The target was an HD domain-containing protein from Dikarya.

Target sequence: MTEWLKLNNEMLFVACICHDLGASERYNGPQRFEVEGADAAADLLRAFQRSESEVHEVWTAIALHTSPGIAERITRLARLVRNGVLIDFRPAIRAAVEAVDYGITVEDALPRLEIEKVLGDAVVQQAIQTPDTKAPAASWPGILYRSSCDDPTWTGVNRAF

Starting minibinder sequence: MSLSTFLRTGFKVVRFALNLGSESDDPEEIIKSIDLEKALEELEEMEESGSVDIEDYLSRYLS

A model of the two together, with the target as the first chain:
């Protein structure tokens, strides 16, 4: 893994930095937020004349980052992004990979800013307008949207997050 | 809603992914072509200006 990271650190950087772009107002569009973010990152990489192989690698990692079982197996980049996301927001996974102390140092420099609530709310707000495309039944946006519909008065972090 | 919050989460994911995938004691040695501390400082500067241009930001780190 270490040598792969040395050769592919730019792909990892872009995929990680961009993975939630589709949840923003600026990069919103007709498709589920993972696809909109993947399309946005692909467009950025093409503007920098990156190869279609690299574009596809980054697109795949972003598009699948909320798809457990697929992301971990489809490519090395997708696996790294998926696991980085899980370590970021799942305390049990962070502990299992022995990253609790490291996570404290990361969060000292980069406070969480209530990201679980901010992201969950953004995904649901996008889904309200066009749920069939933004929140397909067999998707992470779909389970967030259904949770919000089941209890519209809930104000905390989405219970399906 | 906050593009800045999403980009900062991406930074945390970079650090966690490097820490997991690195077999070395220093994941920052692996990603030396991108100075992560400087990259975060530059993001913070763009946030303070009230406008984050992702294309401009990424242009500093893609070869």
């Amino acid at each position: 893994m270490t040598e792969w990271l040395k050769l592919n650190n730019e792909m990892l950087f872009v995929a990680c930095i961009c993975h939630d772009l589709g949840a923003s107002e600026r990069y919103n569009g007709p498709q589920r937020f993972e696809v909109e973010g993947a399309d946005a990152a692909a467009d950025l990489l093409r503007a920098f004349q990156r190869s279609e192989s690299e574009v596809h690698e980054v697109w795949t990692a972003i598009a699948l980052h909320t798809s457990p079982g697929i992301a971990e197996r489809i490519t090395r980049l997708a696996r790294l992004v998926r696991n980085g996301v899980l370590i970021d927001f799942r305390p049990a996974i962070r502990a299992a990979v022995e990253a609790v102390d490291y996570g404290i140092t990361v969060e000292d420099a980069l406070p969480r800013l209530e990201i679980e609530k901010v992201l969950g709310d953004a995904v649901v707000q996008q889904a309200i307008q066009t749920p069939d495309t933004k929140a397909p039944a067999a998707s992470w946006p779909g389970i967030l949207y259904r949770s919000s519909c089941d209890d519209p008065t809930w104000t905390g972090v989405n219970r399906a997050f | 809603m906050s593009l800045s919050t999403f980009l900062r989460t991406g930074f945390k994911v970079v650090r966690f992914a490097l820490n997991l995938g690195s077999e070395s004691d220093d994941p920052e040695e692996i990603i030396k072509s991108i100075d992560l501390e400087k990259a975060l400082e530059e993001l913070e500067e763009m946030e303070e200006s009230g406008s984050v241009d992702i294309e401009d930001y990424l242009s500093r780190y893609l070869s």

All structures were predicted, and every binding outcome was inferred from them rather than measured.

The first mutant changed binder arginine 8 to glutamine, valine 13 to isoleucine and isoleucine 34 to serine, and was predicted to be deleterious. Gln8 lay against target Leu113 instead of Leu110, and Ile13 exchanged target His19 for Asp88. Ile34 had rested on target Glu10 and Phe13, whereas Ser34 made no lasting contact. Losing that hydrophobic cover may have mattered, although the substitutions were not separated. The starting design remained the baseline.

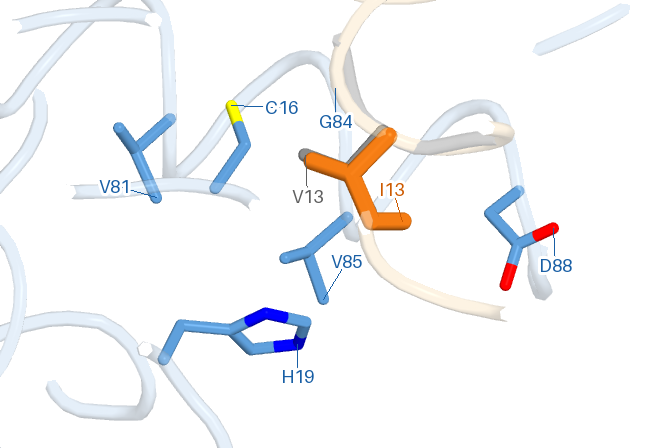
Valine 13 (gray, old) to isoleucine (orange, new), with target residues including Cys16, His19, Val85 and Asp88 in blue. Dashes in these pictures mark polar contacts in a single prediction; the text follows the consensus of the predictions, so the two can differ.

Changing methionine 1 to isoleucine, phenylalanine 11 to serine and glutamate 55 to aspartate reduced predicted binding. Ile1 gained a contact with target Val118. However, Ser11 retained little of the ring's packing against target Phe13, Ile17 and Leu110, and Asp55 only grazed target Leu44 and Phe48, where glutamate had packed. The shorter side chains probably left these nonpolar surfaces less well covered.

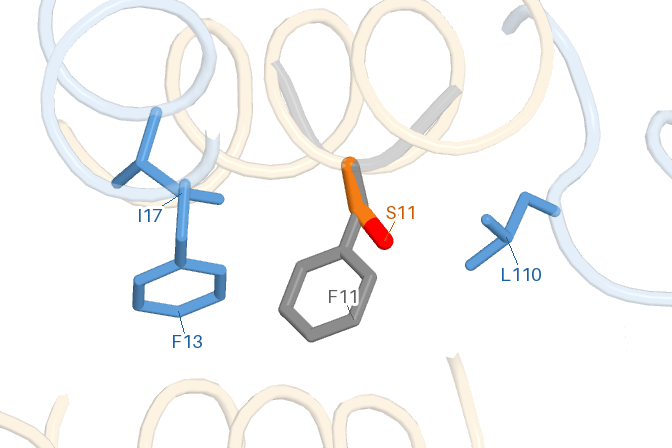
Phenylalanine 11 to serine, with target Phe13, Ile17 and Leu110.

Methionine 1 to serine was predicted to be neutral and was not kept. Neither side chain at the binder's N terminus made steady contact with the target.

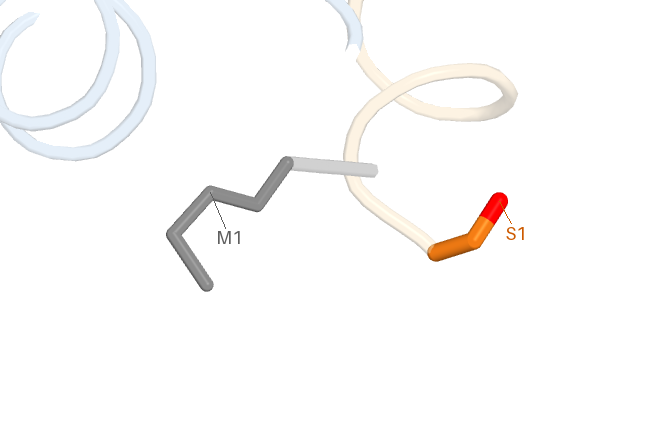
Methionine 1 to serine, with the old binder overlaid on the new pose and no target residue near enough to draw.

Valine 52 to tyrosine improved predicted binding, and this mutant became the baseline. Both residues hydrogen-bonded to target Arg26 through the loop backbone, so their direct contacts did not explain the gain. Elsewhere, binder Ala39 reached target Phe13 and binder Ser63 bonded to target Arg50 while other contacts lapsed, suggesting an indirect effect.

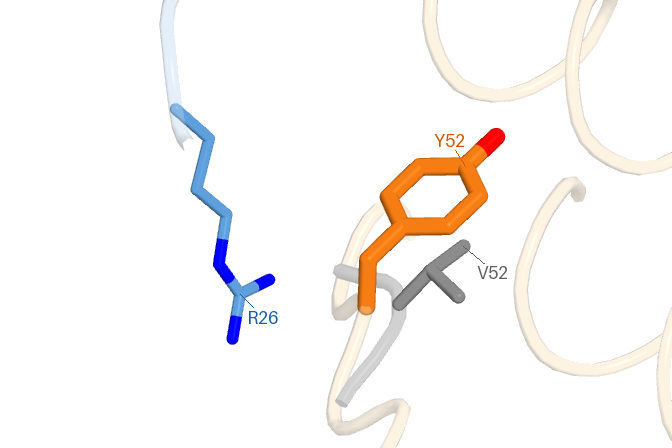
Valine 52 to tyrosine, beside target Arg26.

A mutant combining lysine 12 to arginine, glutamate 28 to aspartate and serine 33 to proline was predicted to be beneficial, and all three substitutions were carried forward. In helix 1, Arg12 preserved lysine's hydrogen bonds to the backbone of target Leu110 and Pro111 and added a salt bridge to target Asp88, despite approaching the positive target Arg112. A guanidinium group can engage several acceptors at once, which may have helped, but this substitution was not tested alone. Pro33 replaced a hydrogen bond to target Asn9 with packing, and residue 28 stayed off the interface.

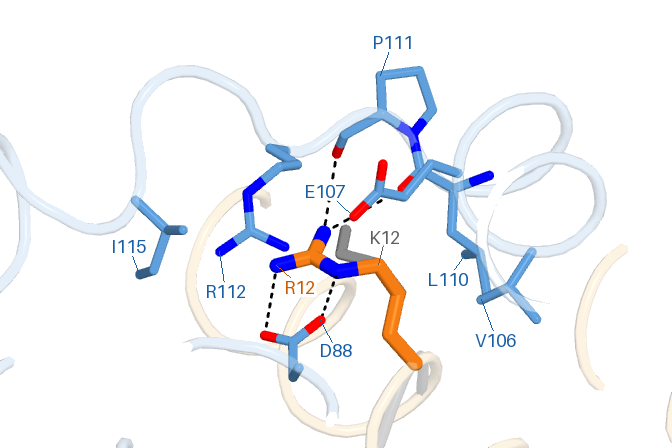
Lysine 12 to arginine, with target residues including Asp88, Leu110, Pro111 and Arg112.

Isoleucine 31 to serine left predicted binding unchanged, and the baseline stood. The isoleucine in this binder loop had no stable target contact, and serine only brushed target Asn9.

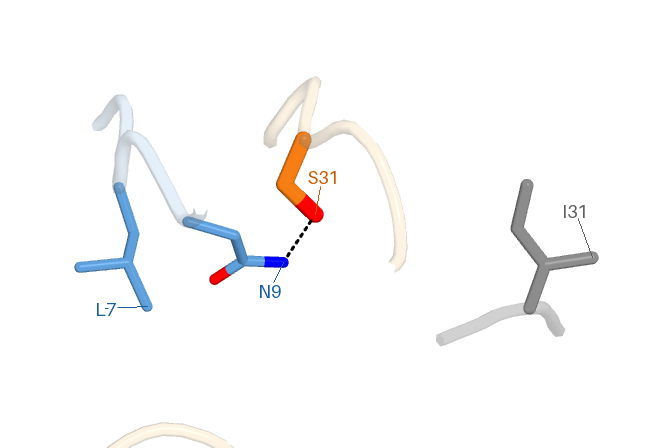
Isoleucine 31 to serine near target Leu7 and Asn9, with the old binder overlaid on the new pose.

Leucine 40 to threonine, in helix 2, was predicted to be severely damaging. Both residues touched target Leu110, but binder Arg8 lost its contact with that leucine and its hydrogen bond to the backbone of target Ala109. The smaller, β-branched threonine may have supported the helix and its neighbors less well, although the contacts did not fully account for so large an effect.

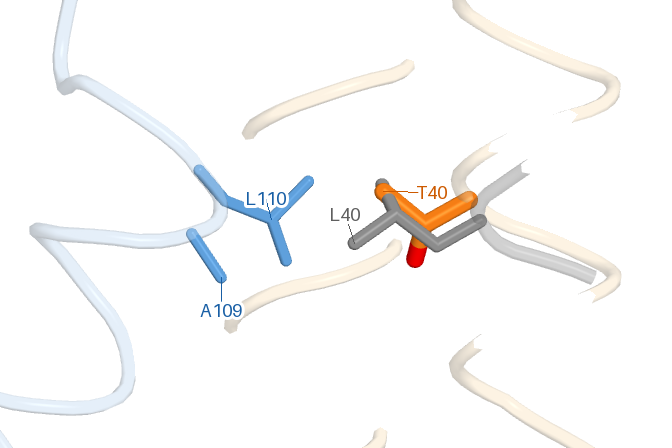
Leucine 40 to threonine, with target Ala109 and Leu110.

Together, valine 13 to methionine, leucine 18 to valine and isoleucine 54 to leucine were predicted to be harmful. Met13 reached target Val81 but no longer met Asp88, and the shorter Val18 kept only a glancing contact with target Leu12. Leu54 preserved the contacts with target Leu21 and Tyr27. A poorer fit along helix 1 was therefore a plausible cause.

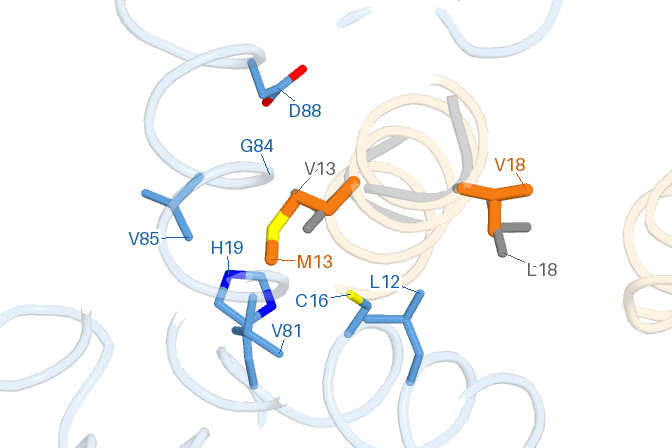
Valine 13 to methionine and leucine 18 to valine, with target residues including Leu12, Cys16, Val81 and Asp88.

With glycine 10 changed to phenylalanine, predicted binding was sharply reduced. Gly10 had skimmed target Cys16, Ile17 and His19, while the ring pressed against target Ile17, His19, Asp20 and Leu21. Binder Arg8 and Arg15 lost their hydrogen bonds to target Ala109 and Tyr102, respectively. The added bulk probably disturbed the seating of helix 1, outweighing the new local packing.

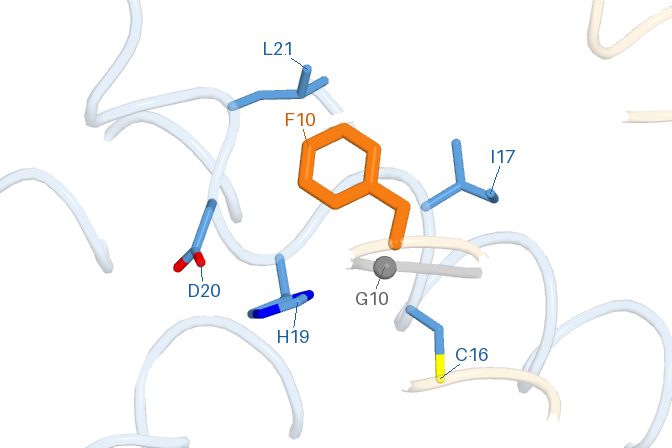
Glycine 10 to phenylalanine, with target Cys16, Ile17, His19, Asp20 and Leu21.

The next mutant changed arginine 15 to glutamine, phenylalanine 16 to leucine, leucine 20 to alanine and isoleucine 34 to leucine. It was predicted to be strongly deleterious. Gln15 lost the hydrogen bond and packing with target Tyr102, and Leu16 lacked the ring's contacts with target Arg94, Gly103 and Val106. Ala20 scarcely reached target Ile87, whereas leucine had covered it along with Asn83 and Val97. Leu34 kept target Phe13 but lost Asn9. Trimming several side chains on helix 1 likely removed too much packing, though no single substitution could be blamed.

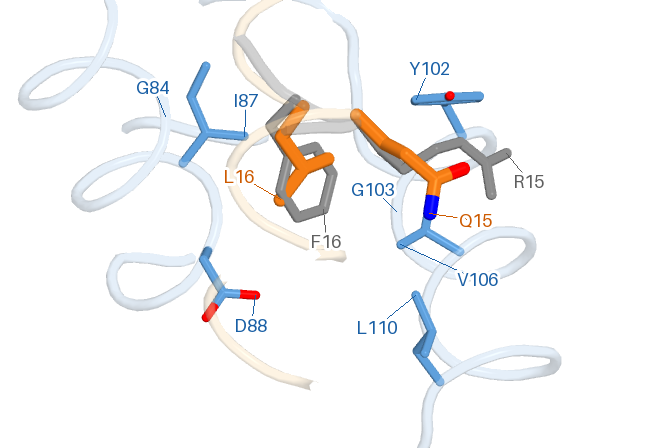
Phenylalanine 16 to leucine and arginine 15 to glutamine, with target residues including Ile87, Asp88, Tyr102 and Val106.

Phenylalanine 16 to tyrosine was predicted to be harmless but offered no gain, so the baseline was retained. The ring still lay against target Ile87, Asp88, Tyr102, Gly103 and Val106, and traded Arg94 for Gly84. This site apparently accommodated either aromatic residue.

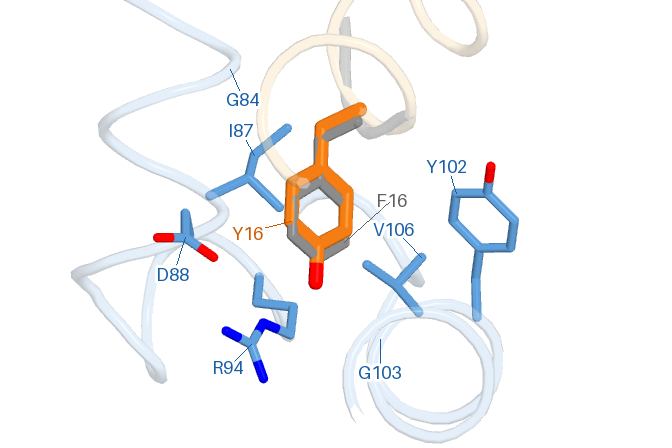
Phenylalanine 16 to tyrosine, with target residues including Gly84, Ile87, Arg94 and Tyr102.

Combining methionine 1 to glutamine, phenylalanine 16 to tyrosine, proline 27 to isoleucine and isoleucine 31 to serine was predicted to be advantageous, and gave a new baseline. Gln1 stayed clear of the target, and Tyr16 sat as it had alone. Unlike the residues they replaced, Ile27 lightly touched target Lys6, Leu7, Asn9 and Leu12, and Ser31 met target Asn8 and hydrogen-bonded to Asn9. Binder Asp25 and Asp26 gained salt bridges to target Lys6 and Arg76, respectively, and the Asp26 backbone paired with that of target Leu7. Because Tyr16 and Ser31 had each been neutral alone, removing the proline may have let the loop settle where serine could bond, but that substitution was not isolated.

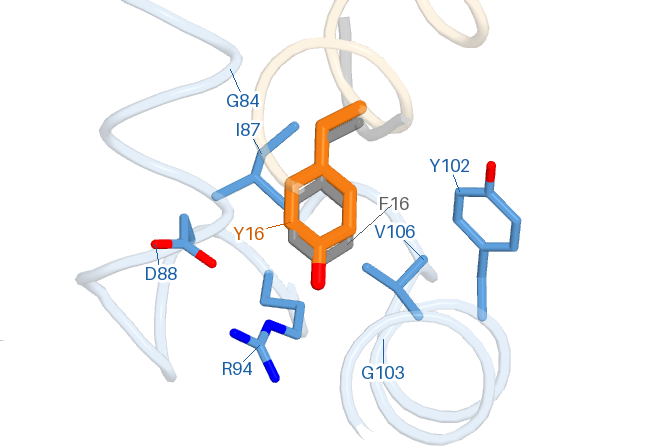
Phenylalanine 16 to tyrosine in the combined mutant, with target residues including Ile87, Asp88, Tyr102 and Val106.

Leucine 18 to glutamine was predicted to be neutral and was not adopted. Leucine's packing against target Leu12 gave way to faint contacts with target Asn9 and Leu12, suggesting that this packing was dispensable.

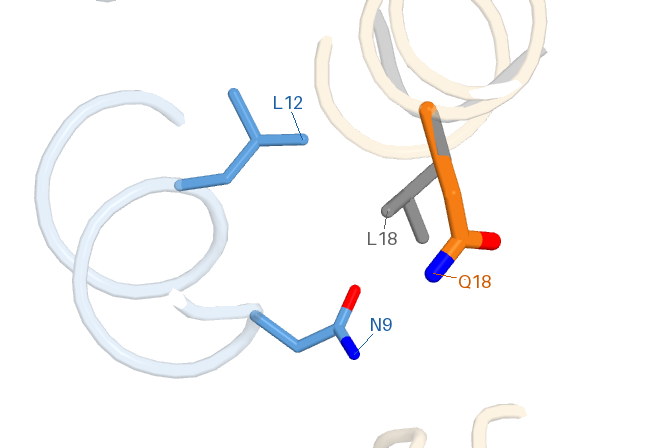
Leucine 18 to glutamine, with target Asn9 and Leu12.

Changing valine 14 to threonine, leucine 18 to glutamine, leucine 40 to tyrosine and leucine 62 to proline in the binder greatly reduced predicted binding. Thr14 kept target Phe13 but lost Cys16 and Ile17, and Tyr40 lost target Leu110. Pro62 gave up leucine's contacts with target Glu10, Val14, Leu45 and Phe48. Gln18, tolerated alone, now hydrogen-bonded to target Asn9, so lost hydrophobic packing at the other positions was the likelier cause.

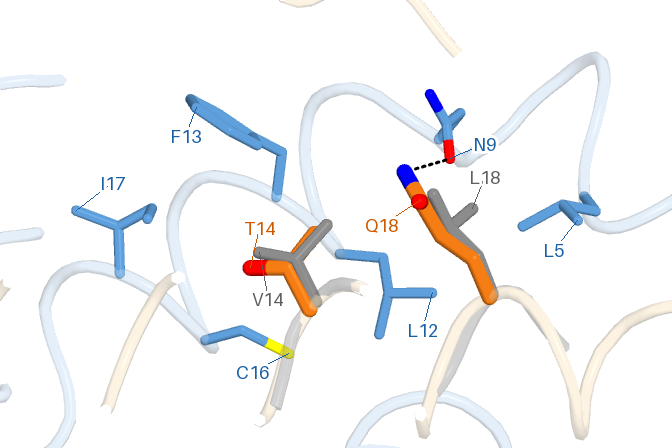
Valine 14 to threonine and leucine 18 to glutamine, with target residues including Asn9, Leu12, Phe13, Cys16 and Ile17.

A mutant with binder leucine 7 to isoleucine, tyrosine 57 to leucine and serine 59 to glutamate was predicted to be damaging. Residue 7 still only grazed target Ile17 and Leu21, and residue 59 still met target Phe48. The clearest local difference was in helix 3, where Tyr57 had leaned on target Phe13 and Leu57 merely brushed target Ile17. Losing that aromatic pairing may have contributed.

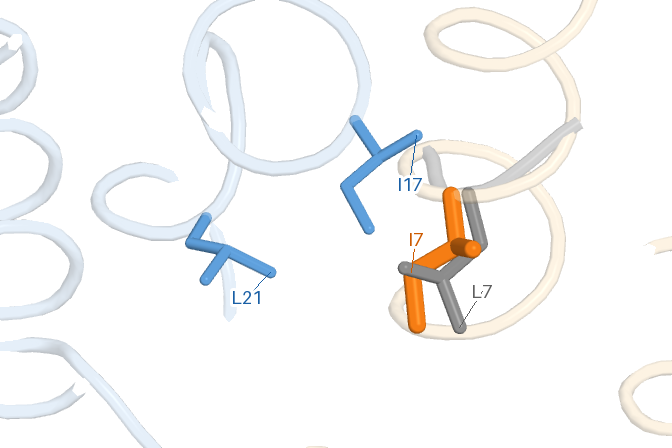
Binder leucine 7 to isoleucine, with target Ile17 and Leu21.

Glycine 10 to arginine, valine 13 to methionine, aspartate 25 to asparagine and isoleucine 54 to glutamate were jointly predicted to be very harmful. Arg10 formed salt bridges with target Asp20 and Asp88, and Glu54 formed one with target Arg26 in place of packing against Tyr27. Asn25 made only a hydrogen bond to target Lys6, where aspartate had made a salt bridge, and Met13 again reached target Val81. Binder Thr5 and Arg8 lost packing contacts, so crowding under helix 1 may have outweighed the new charge pairs, consistent with the result for Phe10.

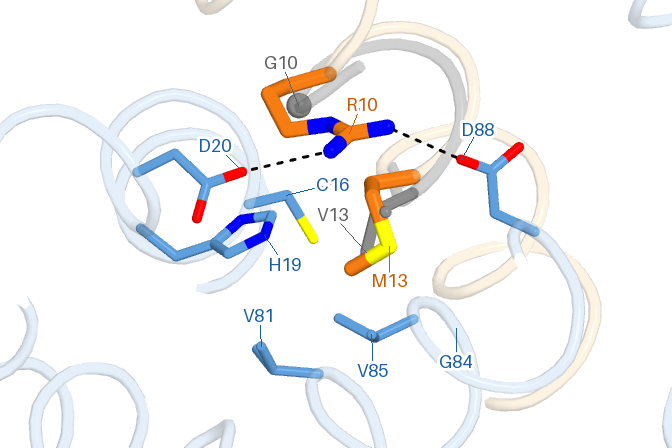
Valine 13 to methionine and glycine 10 to arginine, with target residues including His19, Asp20, Val81 and Asp88.

The best design was the twelfth mutant, which carried Gln1, Arg12, Tyr16, Ile27, Asp28, Ser31, Pro33 and Tyr52. Its predicted binding was greatly improved over the start, and its interface was modelled with confidence.

Final sequence: QSLSTFLRTGFRVVRYALNLGSESDDIDEISKPIDLEKALEELEEMEESGSYDIEDYLSRYLS

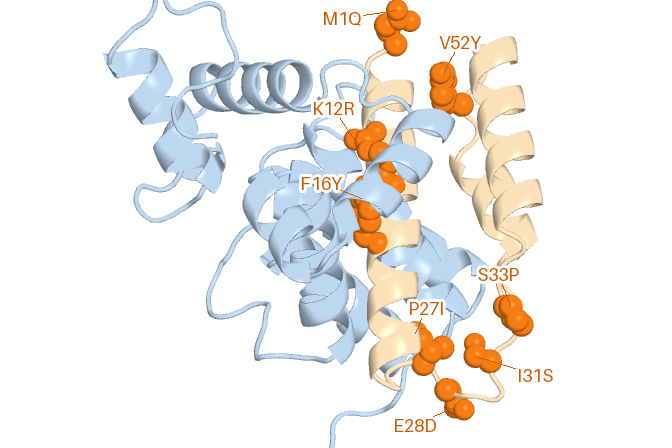
The final complex, with the target in pale blue, the binder in pale orange and side chains that differ from the start as orange spheres.

Overall, the predictions favored a closely seated, largely hydrophobic face on binder helix 1, including Phe6, Phe11, Val13, Val14 and Leu20, with glycine at position 10 and either phenylalanine or tyrosine at 16. Binder Arg12 linked target Asp88 to the backbone of target Leu110 and Pro111, and binder Arg15 engaged target Tyr102. In the following loop, the favored design placed acidic residues at 25 and 26 against target Lys6, Arg76 and Arg79, and serine at 31 against target Asn9. It also had leucine at 40, tyrosine at 52, and large nonpolar or aromatic residues at 34, 57 and 62 over target Phe13 and Phe48. Binder positions 1 and 18 tolerated polar replacements. The predictions disfavored bulk at position 10, even when it added contacts, and threonine at 40. On the weaker evidence of combined substitutions, they also disfavored enlarging Val13 and making the main hydrophobic contacts smaller or more polar.